Scientist: The target is a YaeQ family protein from Pseudoalteromonas, possibly a single domain of it: MADKSRLFKAHIDVSDIDHHRYEHKDFTLALLPNEDITHFLLKLIGYSLLPLNEANIYSPKAHVFNPDVGIQSLDERFEIWLDAGFPSIKRIDKASHKAKQIIILTPTYSDWLDENKQKLRLIDNLQLISIDNCFINNIEDNIERKLDWSVILESNKISISDNHGFYEANLNTLSLA

The starting minibinder is: SAEELARELRREIEEGARRGIIPRELAEDMLDFLEQIMKMKNAENFAFWFQVLVRMVQEELSR

The two are predicted to dock like this:
């Protein structure tokens, strides 16, 4: 864990070929002292999967039940609730009652998935997407305070170009049946 | 008020940058973050991030 919060300045340019979504957004985001960089990157990847001008990135521990990234409808409800990483089954179940759709973006090859698959299958509005750890690690190794991402989404693949290279991975929608 | 607190925090960031205590690029990022925080619709999200920014500024000013 980091001792202090770190500010990142992000420019994210998304070309979602399958949905004809072409957007960009400039914003500032803080990495918290108790937040690991892998989760932080998964949040940014999750944000890139959603309409950038409708989605919001939420605070992790504000004593309010919010997603990592979400599109809020009226009041306390969500059109889309996206959590990154390995949320508890209790959190996922509670979120499933507050959102029209729940998305979990998780790293591939984790004990979390194996341990929870049977319970996750019971949640009707859940979509589970996995992304290879190598993709995340490669981006993490070169991360800087200024994030300049060109994101391409096409045919269940995500590609990111930054100032250091080009990274590509499959976005695997996992069958829980 | 939230507007008064934001105005005071902006002044402290700008003064810290002017005196060379806060690196200029960091101060610019802090000001951008403040503007972003002030546009947040969720009250708990606003309060959380505002406190985070205040702490960051205080840490830089006390170095």
């Amino acid at each position: 864990m980091a001792d202090k919060s770190r500010l990142f300045k992000a420019h994210i340019d998304v070309s979602d070929i399958d949905h004809h979504r072409y957007e960009h957004k400039d914003f500032t985001l803080a990495l918290l002292p108790n937040e690991d960089i892998t989760h932080f990157l998964l949040k940014l990847i999750g944000y890139s999967l959603l309409p950038l001008n409708e989605a919001n990135i939420y605070s992790p521990k504000a004593h309010v039940f919010n997603p990592d990234v979400g599109i809020q409808s009226l009041d306390e409800r969500f059109e889309i609730w996206l959590d990154a990483g390995f949320p508890s089954i209790k959190r996922i179940d509670k979120a499933s009652h507050k959102a029209k759709q729940i998305i979990i973006l998780t790293p591939t090859y984790s004990d979390w998935l194996d341990e929870n698959k049977q319970k996750l299958r019971l949640i009707d509005n859940l979509q589970l997407i996995s992304i290879d750890n190598c993709f995340i690690n490669n981006i993490e190794d070169n991360i800087e305070r200024k994030l300049d991402w060109s994101v391409i989404l096409e045919s269940n693949k995500i590609s990111i170009s930054d100032n250091h290279g080009f990274y590509e991975a499959n976005l695997n929608t996992l069958s829980l049946a | 008020s939230a507007e008064e607190l934001a105005r005071e925090l902006r002044r402290e960031i700008e003064e810290g940058a002017r005196r060379g205590i806060i690196p200029r690029e960091l101060a610019e990022d802090m000001l951008d973050f403040l503007e972003q925080i002030m546009k947040m619709k969720n009250a708990e999200n606003f309060a959380f991030w505002f406190q985070v920014l205040v702490r960051m500024v205080q840490e830089e000013l006390s170095r």

Colleague: All structures and binding effects discussed here are computed, not measured.

Scientist: What does Phe33→Asp do, in the binder's second helix?

Colleague: Predicted affinity falls sharply. Phe33 lies against the target's Leu7, Thr28 and Ala30, a largely nonpolar patch of strand, and with Asp there is no reliable placement for the binder. The likely cause is that a short, charged side chain covers the patch poorly and is costly to remove from water.

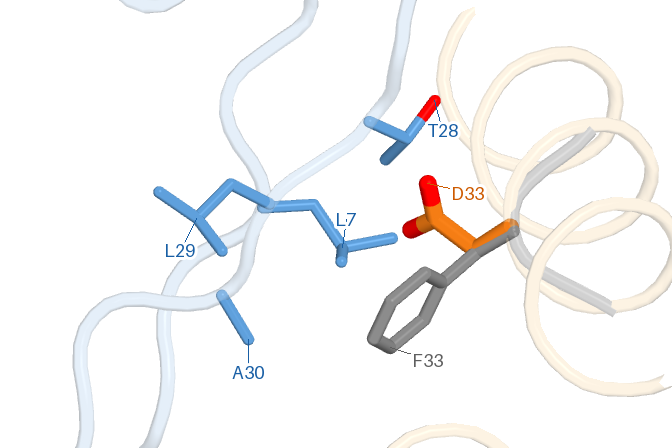
Phe33→Asp overlaid on the parent's pose near target Leu7, Thr28 and Ala30, with the old side chain gray, the new one orange and target residues blue. Each close-up shows one of several predicted models, with close polar atoms joined by dashes; the text goes by what most predictions agree on, which may be fewer bonds.

Scientist: And Glu59→Asp, in the third helix?

Colleague: Computed binding is essentially unchanged. Either acid only grazes the target's Lys4, so shortening the side chain seems to give up little. The starting design remains the parent.

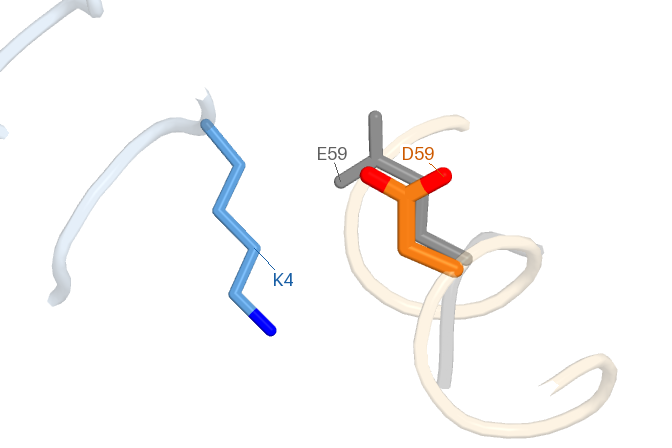
Binder Glu59→Asp beside target Lys4.

Scientist: What about Asp29→Gln/Phe33→Asn/Phe48→Asn?

Colleague: That variant is expected to be a much weaker binder, and its position on the target is uncertain. It gives up Asp29's salt bridge to the target's Arg145, the ring at 33, and the Phe48 ring that rests against the target's Leu32, Ser59 and Pro60. Small amides are probably poor substitutes for the rings, but the edits can't be judged separately.

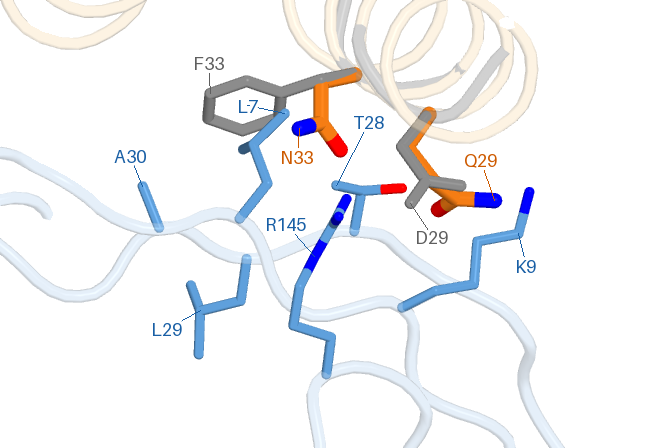
Asp29→Gln and Phe33→Asn overlaid on the parent's pose, with target Leu7, Lys9, Thr28, Ala30 and Arg145.

Scientist: How does Leu26→Met/Phe33→Ala/Glu59→Trp fare?

Colleague: It is computed to be strongly unfavorable, with no dependable binding arrangement. In the parent, Leu26 and Glu59 only skim the target. That makes Ala33 the main suspect, since a methyl group would leave most of the ring's space empty.

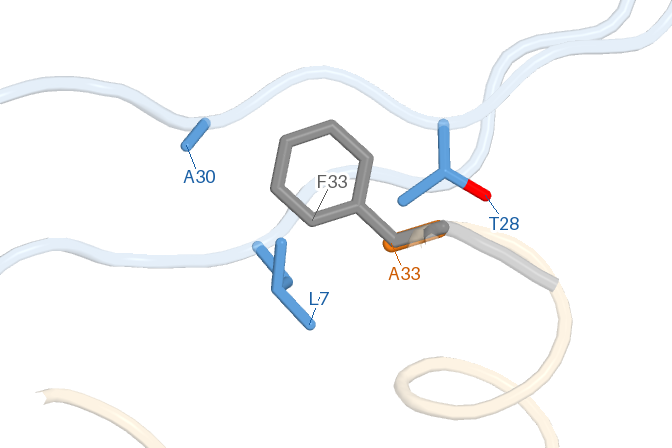
Phe33→Ala overlaid on the parent's pose, with target Leu7, Thr28 and Ala30.

Scientist: What happens with Asp29→Ile, in the second helix?

Colleague: Predicted affinity rises greatly, and this variant becomes the parent. Asp29 touched the target's Lys9 and formed a salt bridge with Arg145. Ile gives up the charge pairing but stays against both residues and also reaches Leu7, while the binder's Leu26 settles against Arg145. Lys and Arg have long hydrocarbon stems, so Ile plausibly extends the nonpolar contact beside Phe33, which may be worth more than an exposed salt bridge.

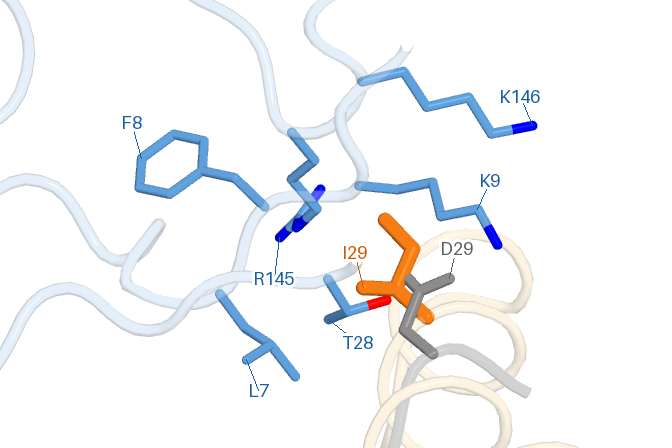
Binder Asp29→Ile with target Leu7, Lys9, Arg145 and Lys146.

Scientist: And Phe33→Tyr/Leu53→Ala/Glu59→Ala?

Colleague: Computed binding goes down steeply, and no trustworthy pose emerges. Tyr keeps the ring, but its hydroxyl may not fit against the target's Leu7, Thr28 and Ala30. Leu53 only brushes Leu7, though shrinking it could loosen the binder's own core. Glu59 has no lasting contact to lose.

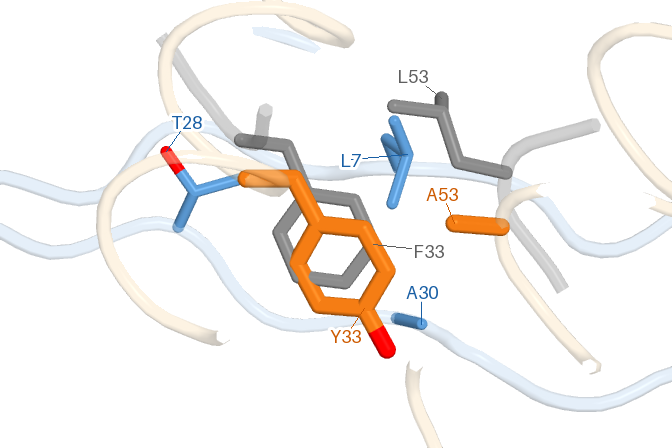
Binder Phe33→Tyr and Leu53→Ala with target Leu7, Thr28 and Ala30.

Scientist: What comes of Glu25→Ser/Leu26→Gln/Phe33→Leu?

Colleague: It is predicted to bind far more weakly, again without a settled placement. In this parent, Glu25 pairs with the target's Arg145 and touches Lys146, and Leu26 leans on Arg145. Leu33 is still hydrophobic but lacks the broad, flat face of Phe. Any of these changes could contribute.

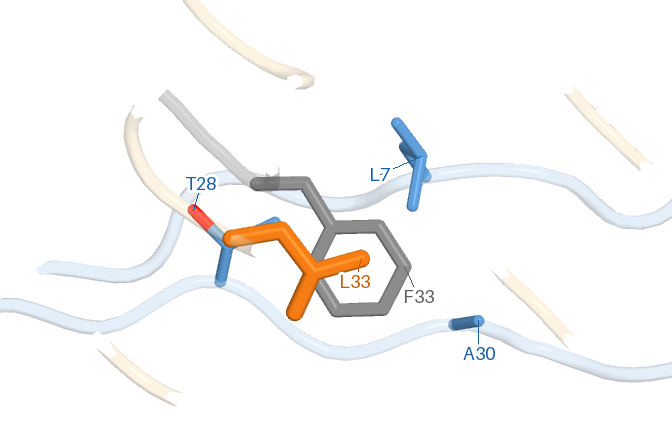
Binder Phe33→Leu with target Leu7, Thr28 and Ala30.

Scientist: What about Met56→Val, in the third helix?

Colleague: Predicted affinity stays about level, so the parent is kept. Met touches the target's Arg6 and Leu7, whereas Val touches Ser5 and Leu7. The binder's Phe48 and Trp49 also pick up contact with the target loop around Pro60, to no net effect. A smaller nonpolar side chain apparently serves here as well as Met.

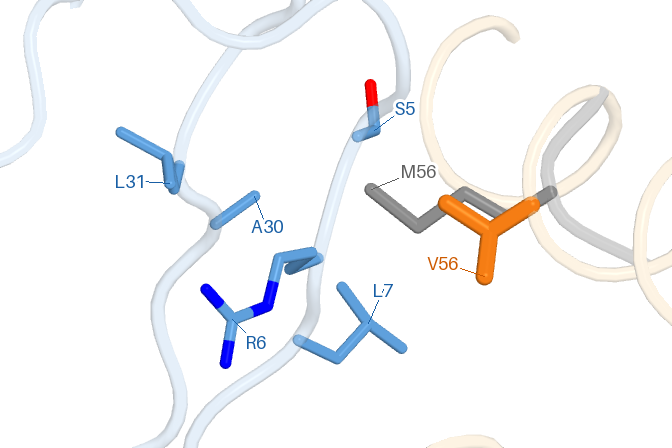
Binder Met56→Val with target Ser5, Arg6 and Leu7.

Scientist: And Glu59→Tyr?

Colleague: That edit is computed to be unfavorable. Glu had no persistent partner, while Tyr reaches the target's Asp3, near the start of its chain. The contacts don't explain the decline, but they show that touching more of the target need not help.

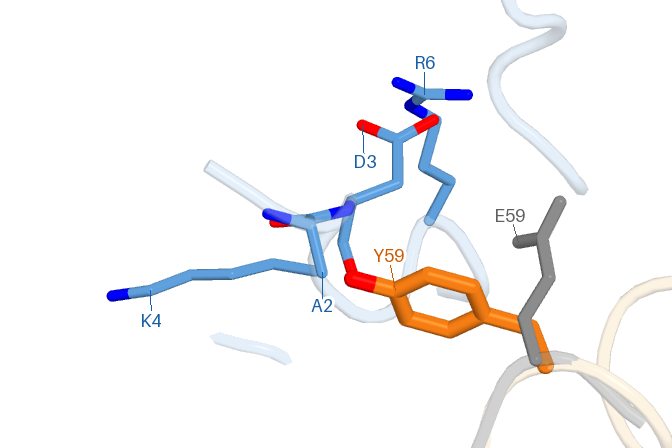
Binder Glu59→Tyr with target Asp3, Lys4 and Arg6.

Scientist: How about Leu26→Glu/Asn45→Glu/Glu59→Tyr?

Colleague: Computed binding goes up, and this is the new parent. Glu26 forms a salt bridge with the target's Arg145, which the binder's Glu25 and Ile29 no longer engage. In the third helix, Asn45 had a hydrogen bond to the target's Lys61. The longer Glu45 instead lies along Tyr58 and Ser59, hydrogen bonding to both the backbone and side chain of Ser59. Tyr59 now meets the target's Lys4, and the binder's Glu44 and Phe48 gain contacts along the loop from Ser59 to Val64.

Scientist: Can the gain be assigned to one edit?

Colleague: No. Tyr59 alone lowers predicted affinity, so the benefit probably comes from one or both glutamates, or from the combination.

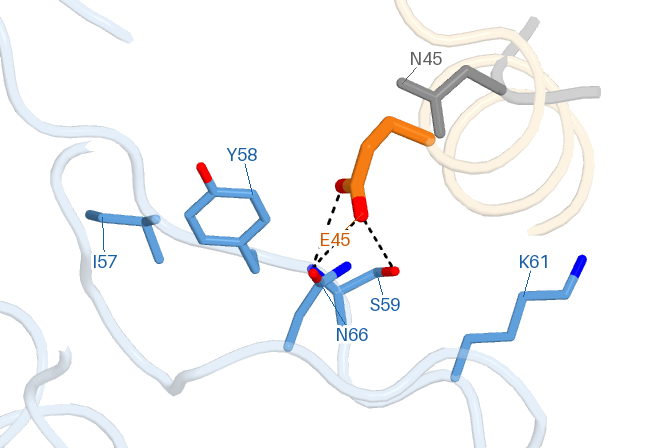
Binder Asn45→Glu with target Tyr58, Ser59, Lys61 and Asn66.

Scientist: What does Glu44→Gln/Glu45→Asp/Glu60→Asp do?

Colleague: The variant is expected to be a far weaker binder. Gln44 loses the salt bridge to the target's Lys61 and the contact with Val64. Asp45 pairs with Lys61 and still hydrogen bonds to Ser59, but misses its backbone and Tyr58. Asp60 no longer bridges to the target's Lys4, and the binder's Glu26 loses Arg145. These edits look conservative, yet reach and charge both seem to matter.

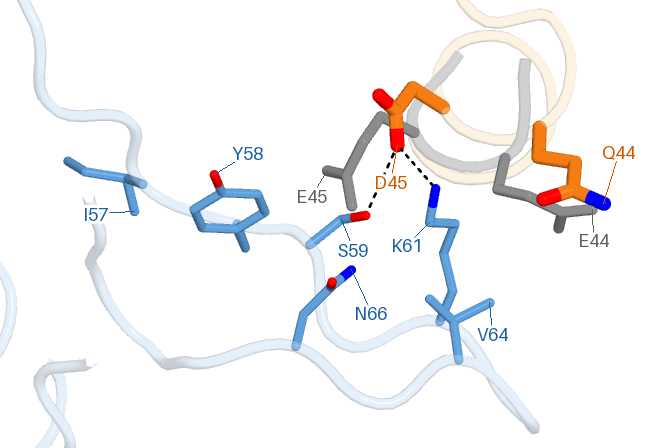
Binder Glu45→Asp and Glu44→Gln with target Tyr58, Ser59, Lys61 and Val64.

Scientist: And Phe48→Leu, in the third helix?

Colleague: Predicted affinity drops a long way. Phe spans the target's Leu32, Ser59 and Pro60, while Leu touches only Lys61. The binder's Glu45 also loses its contact with Tyr58 and its bond to the Ser59 side chain. Aromatic rings sit well against proline, and this one may also position the helix for Glu45. Being hydrophobic does not appear to be enough.

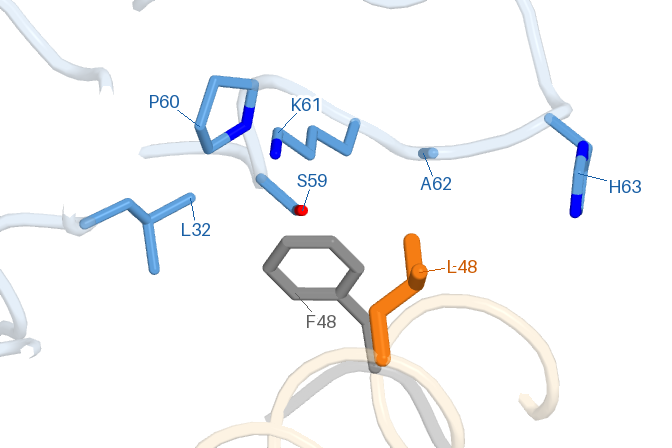
Binder Phe48→Leu with target Leu32, Ser59, Pro60 and Lys61.

Scientist: What about Phe33→Met/Phe48→Lys/Tyr59→Arg?

Colleague: That combination is computed to be highly unfavorable, and the binder has no convincing pose. Both central rings are replaced by flexible chains. Lys48 and Arg59 would also bring positive charge near the target's Lys61 and Lys4, so repulsion may add to the lost packing.

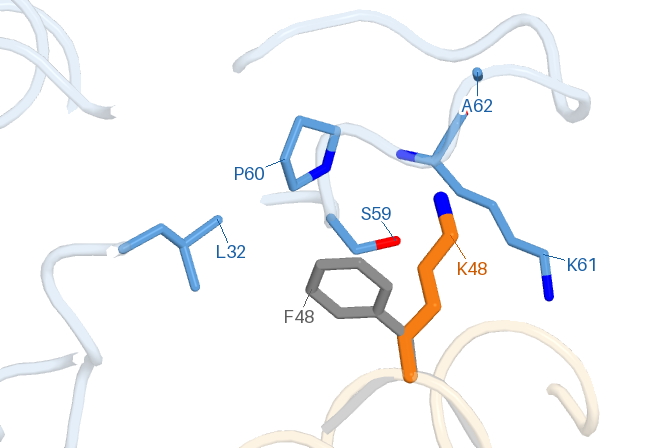
Phe48→Lys overlaid on the parent's pose, with target Leu32, Ser59, Pro60 and Lys61.

Scientist: Does Arg55→Asp, in the third helix, change anything?

Colleague: Computed binding hardly moves, and the parent stays. Neither side chain keeps in contact with the target, which is presumably why even a charge reversal is tolerated.

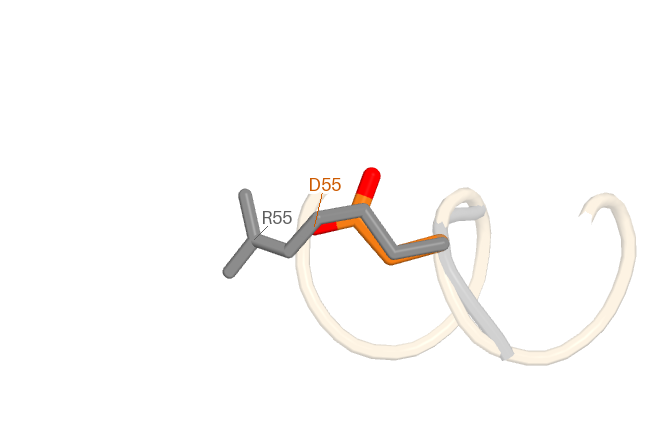
Binder Arg55→Asp, with no target residue close enough to be drawn.

Scientist: And Asn42→Glu, in the loop before that helix?

Colleague: It is predicted to bind about as well as the parent and isn't carried forward. Asn has no regular partner, and Glu only skims the target's Tyr58 and Gln72. The binder's Phe48 adds a contact with Lys61, without apparent benefit.

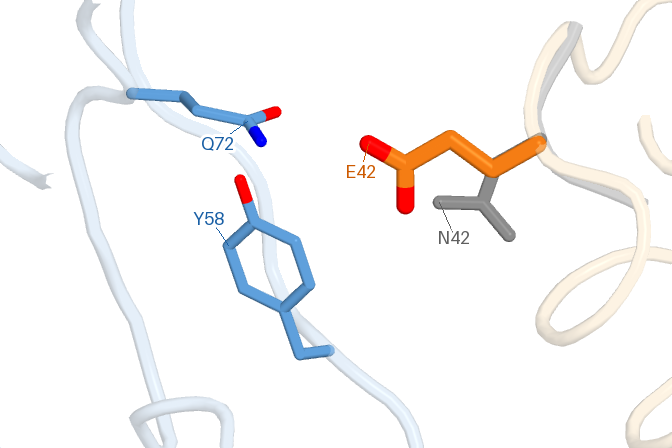
Binder Asn42→Glu with target Tyr58 and Gln72.

Scientist: How does Asp32→Glu/Glu45→Gln/Tyr59→Met turn out?

Colleague: Computed binding goes down markedly, though the contacts change little and don't account for it. Glu32 keeps the salt bridge to the target's Lys9, Met59 still touches Lys4, and Gln45 retains the contact with Tyr58 and the hydrogen bonds to Ser59. A neutral amide may make those bonds weaker than a carboxylate does, but this variant doesn't isolate that effect.

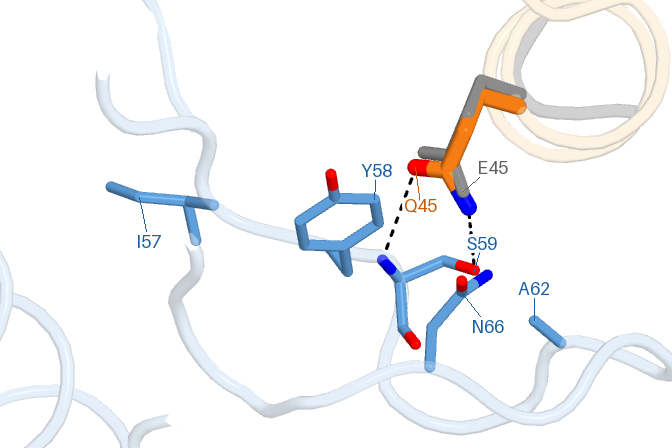
Binder Glu45→Gln with target Tyr58, Ser59 and Asn66.

Scientist: What about Met56→Leu?

Colleague: It is predicted to bind more tightly and becomes the parent. Met lay along the target's Ser5, Arg6 and Leu7, while Leu keeps Leu7 and reaches Lys4. Elsewhere, the binder's Phe48 gains contact with Lys61 and its Glu25 loses a salt bridge to Lys146. Leu is less flexible than Met and suits a helix better than Val, which could explain why it helps where Val, in an earlier parent, does not.

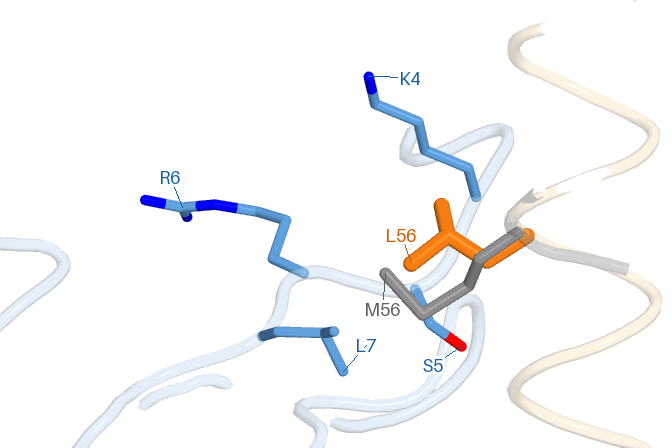
Binder Met56→Leu with target Lys4, Ser5, Arg6 and Leu7.

Scientist: Which design is best overall?

Colleague: The one carrying Leu26→Glu/Asp29→Ile/Asn45→Glu/Met56→Leu/Glu59→Tyr. It is expected to be a much stronger binder than the starting design, and its interface is predicted with confidence.

Its sequence is: SAEELARELRREIEEGARRGIIPREEAEIMLDFLEQIMKMKNAEEFAFWFQVLVRLVQYELSR

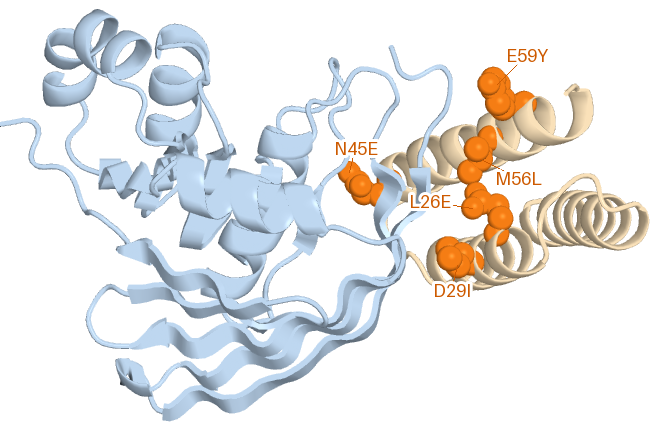
The final complex, with the target pale blue, the binder pale orange and side chains that differ from the start as orange spheres.

Scientist: So what does this target want from a binder?

Colleague: The predictions favor a nonpolar center built around two phenylalanines. The binder's Phe33 covers the target's Leu7, Thr28 and Ala30, and its Phe48 covers Leu32 and the loop at Pro60. Aliphatic side chains fill in around them, with Ile29, Met30 and Leu56 against the target's Leu7 and Val52 against Leu32.

Around that center, they favor acids of suitable length. The binder's Glu26, Asp32 and Glu60 pair with the target's Arg145, Lys9 and Lys4, respectively, and Glu45 hydrogen bonds to Ser59. Support for each acid is less direct, because these positions change only alongside others. Binder positions 42 and 55 look tolerant, and Tyr59 has no demonstrated benefit of its own.

The predictions argue against returning to Asp at 29, shortening or neutralizing several interface glutamates together, and replacing either phenylalanine. Every variant lacking one of those rings has much lower predicted affinity, although only Phe33→Asp and Phe48→Leu show this as single edits.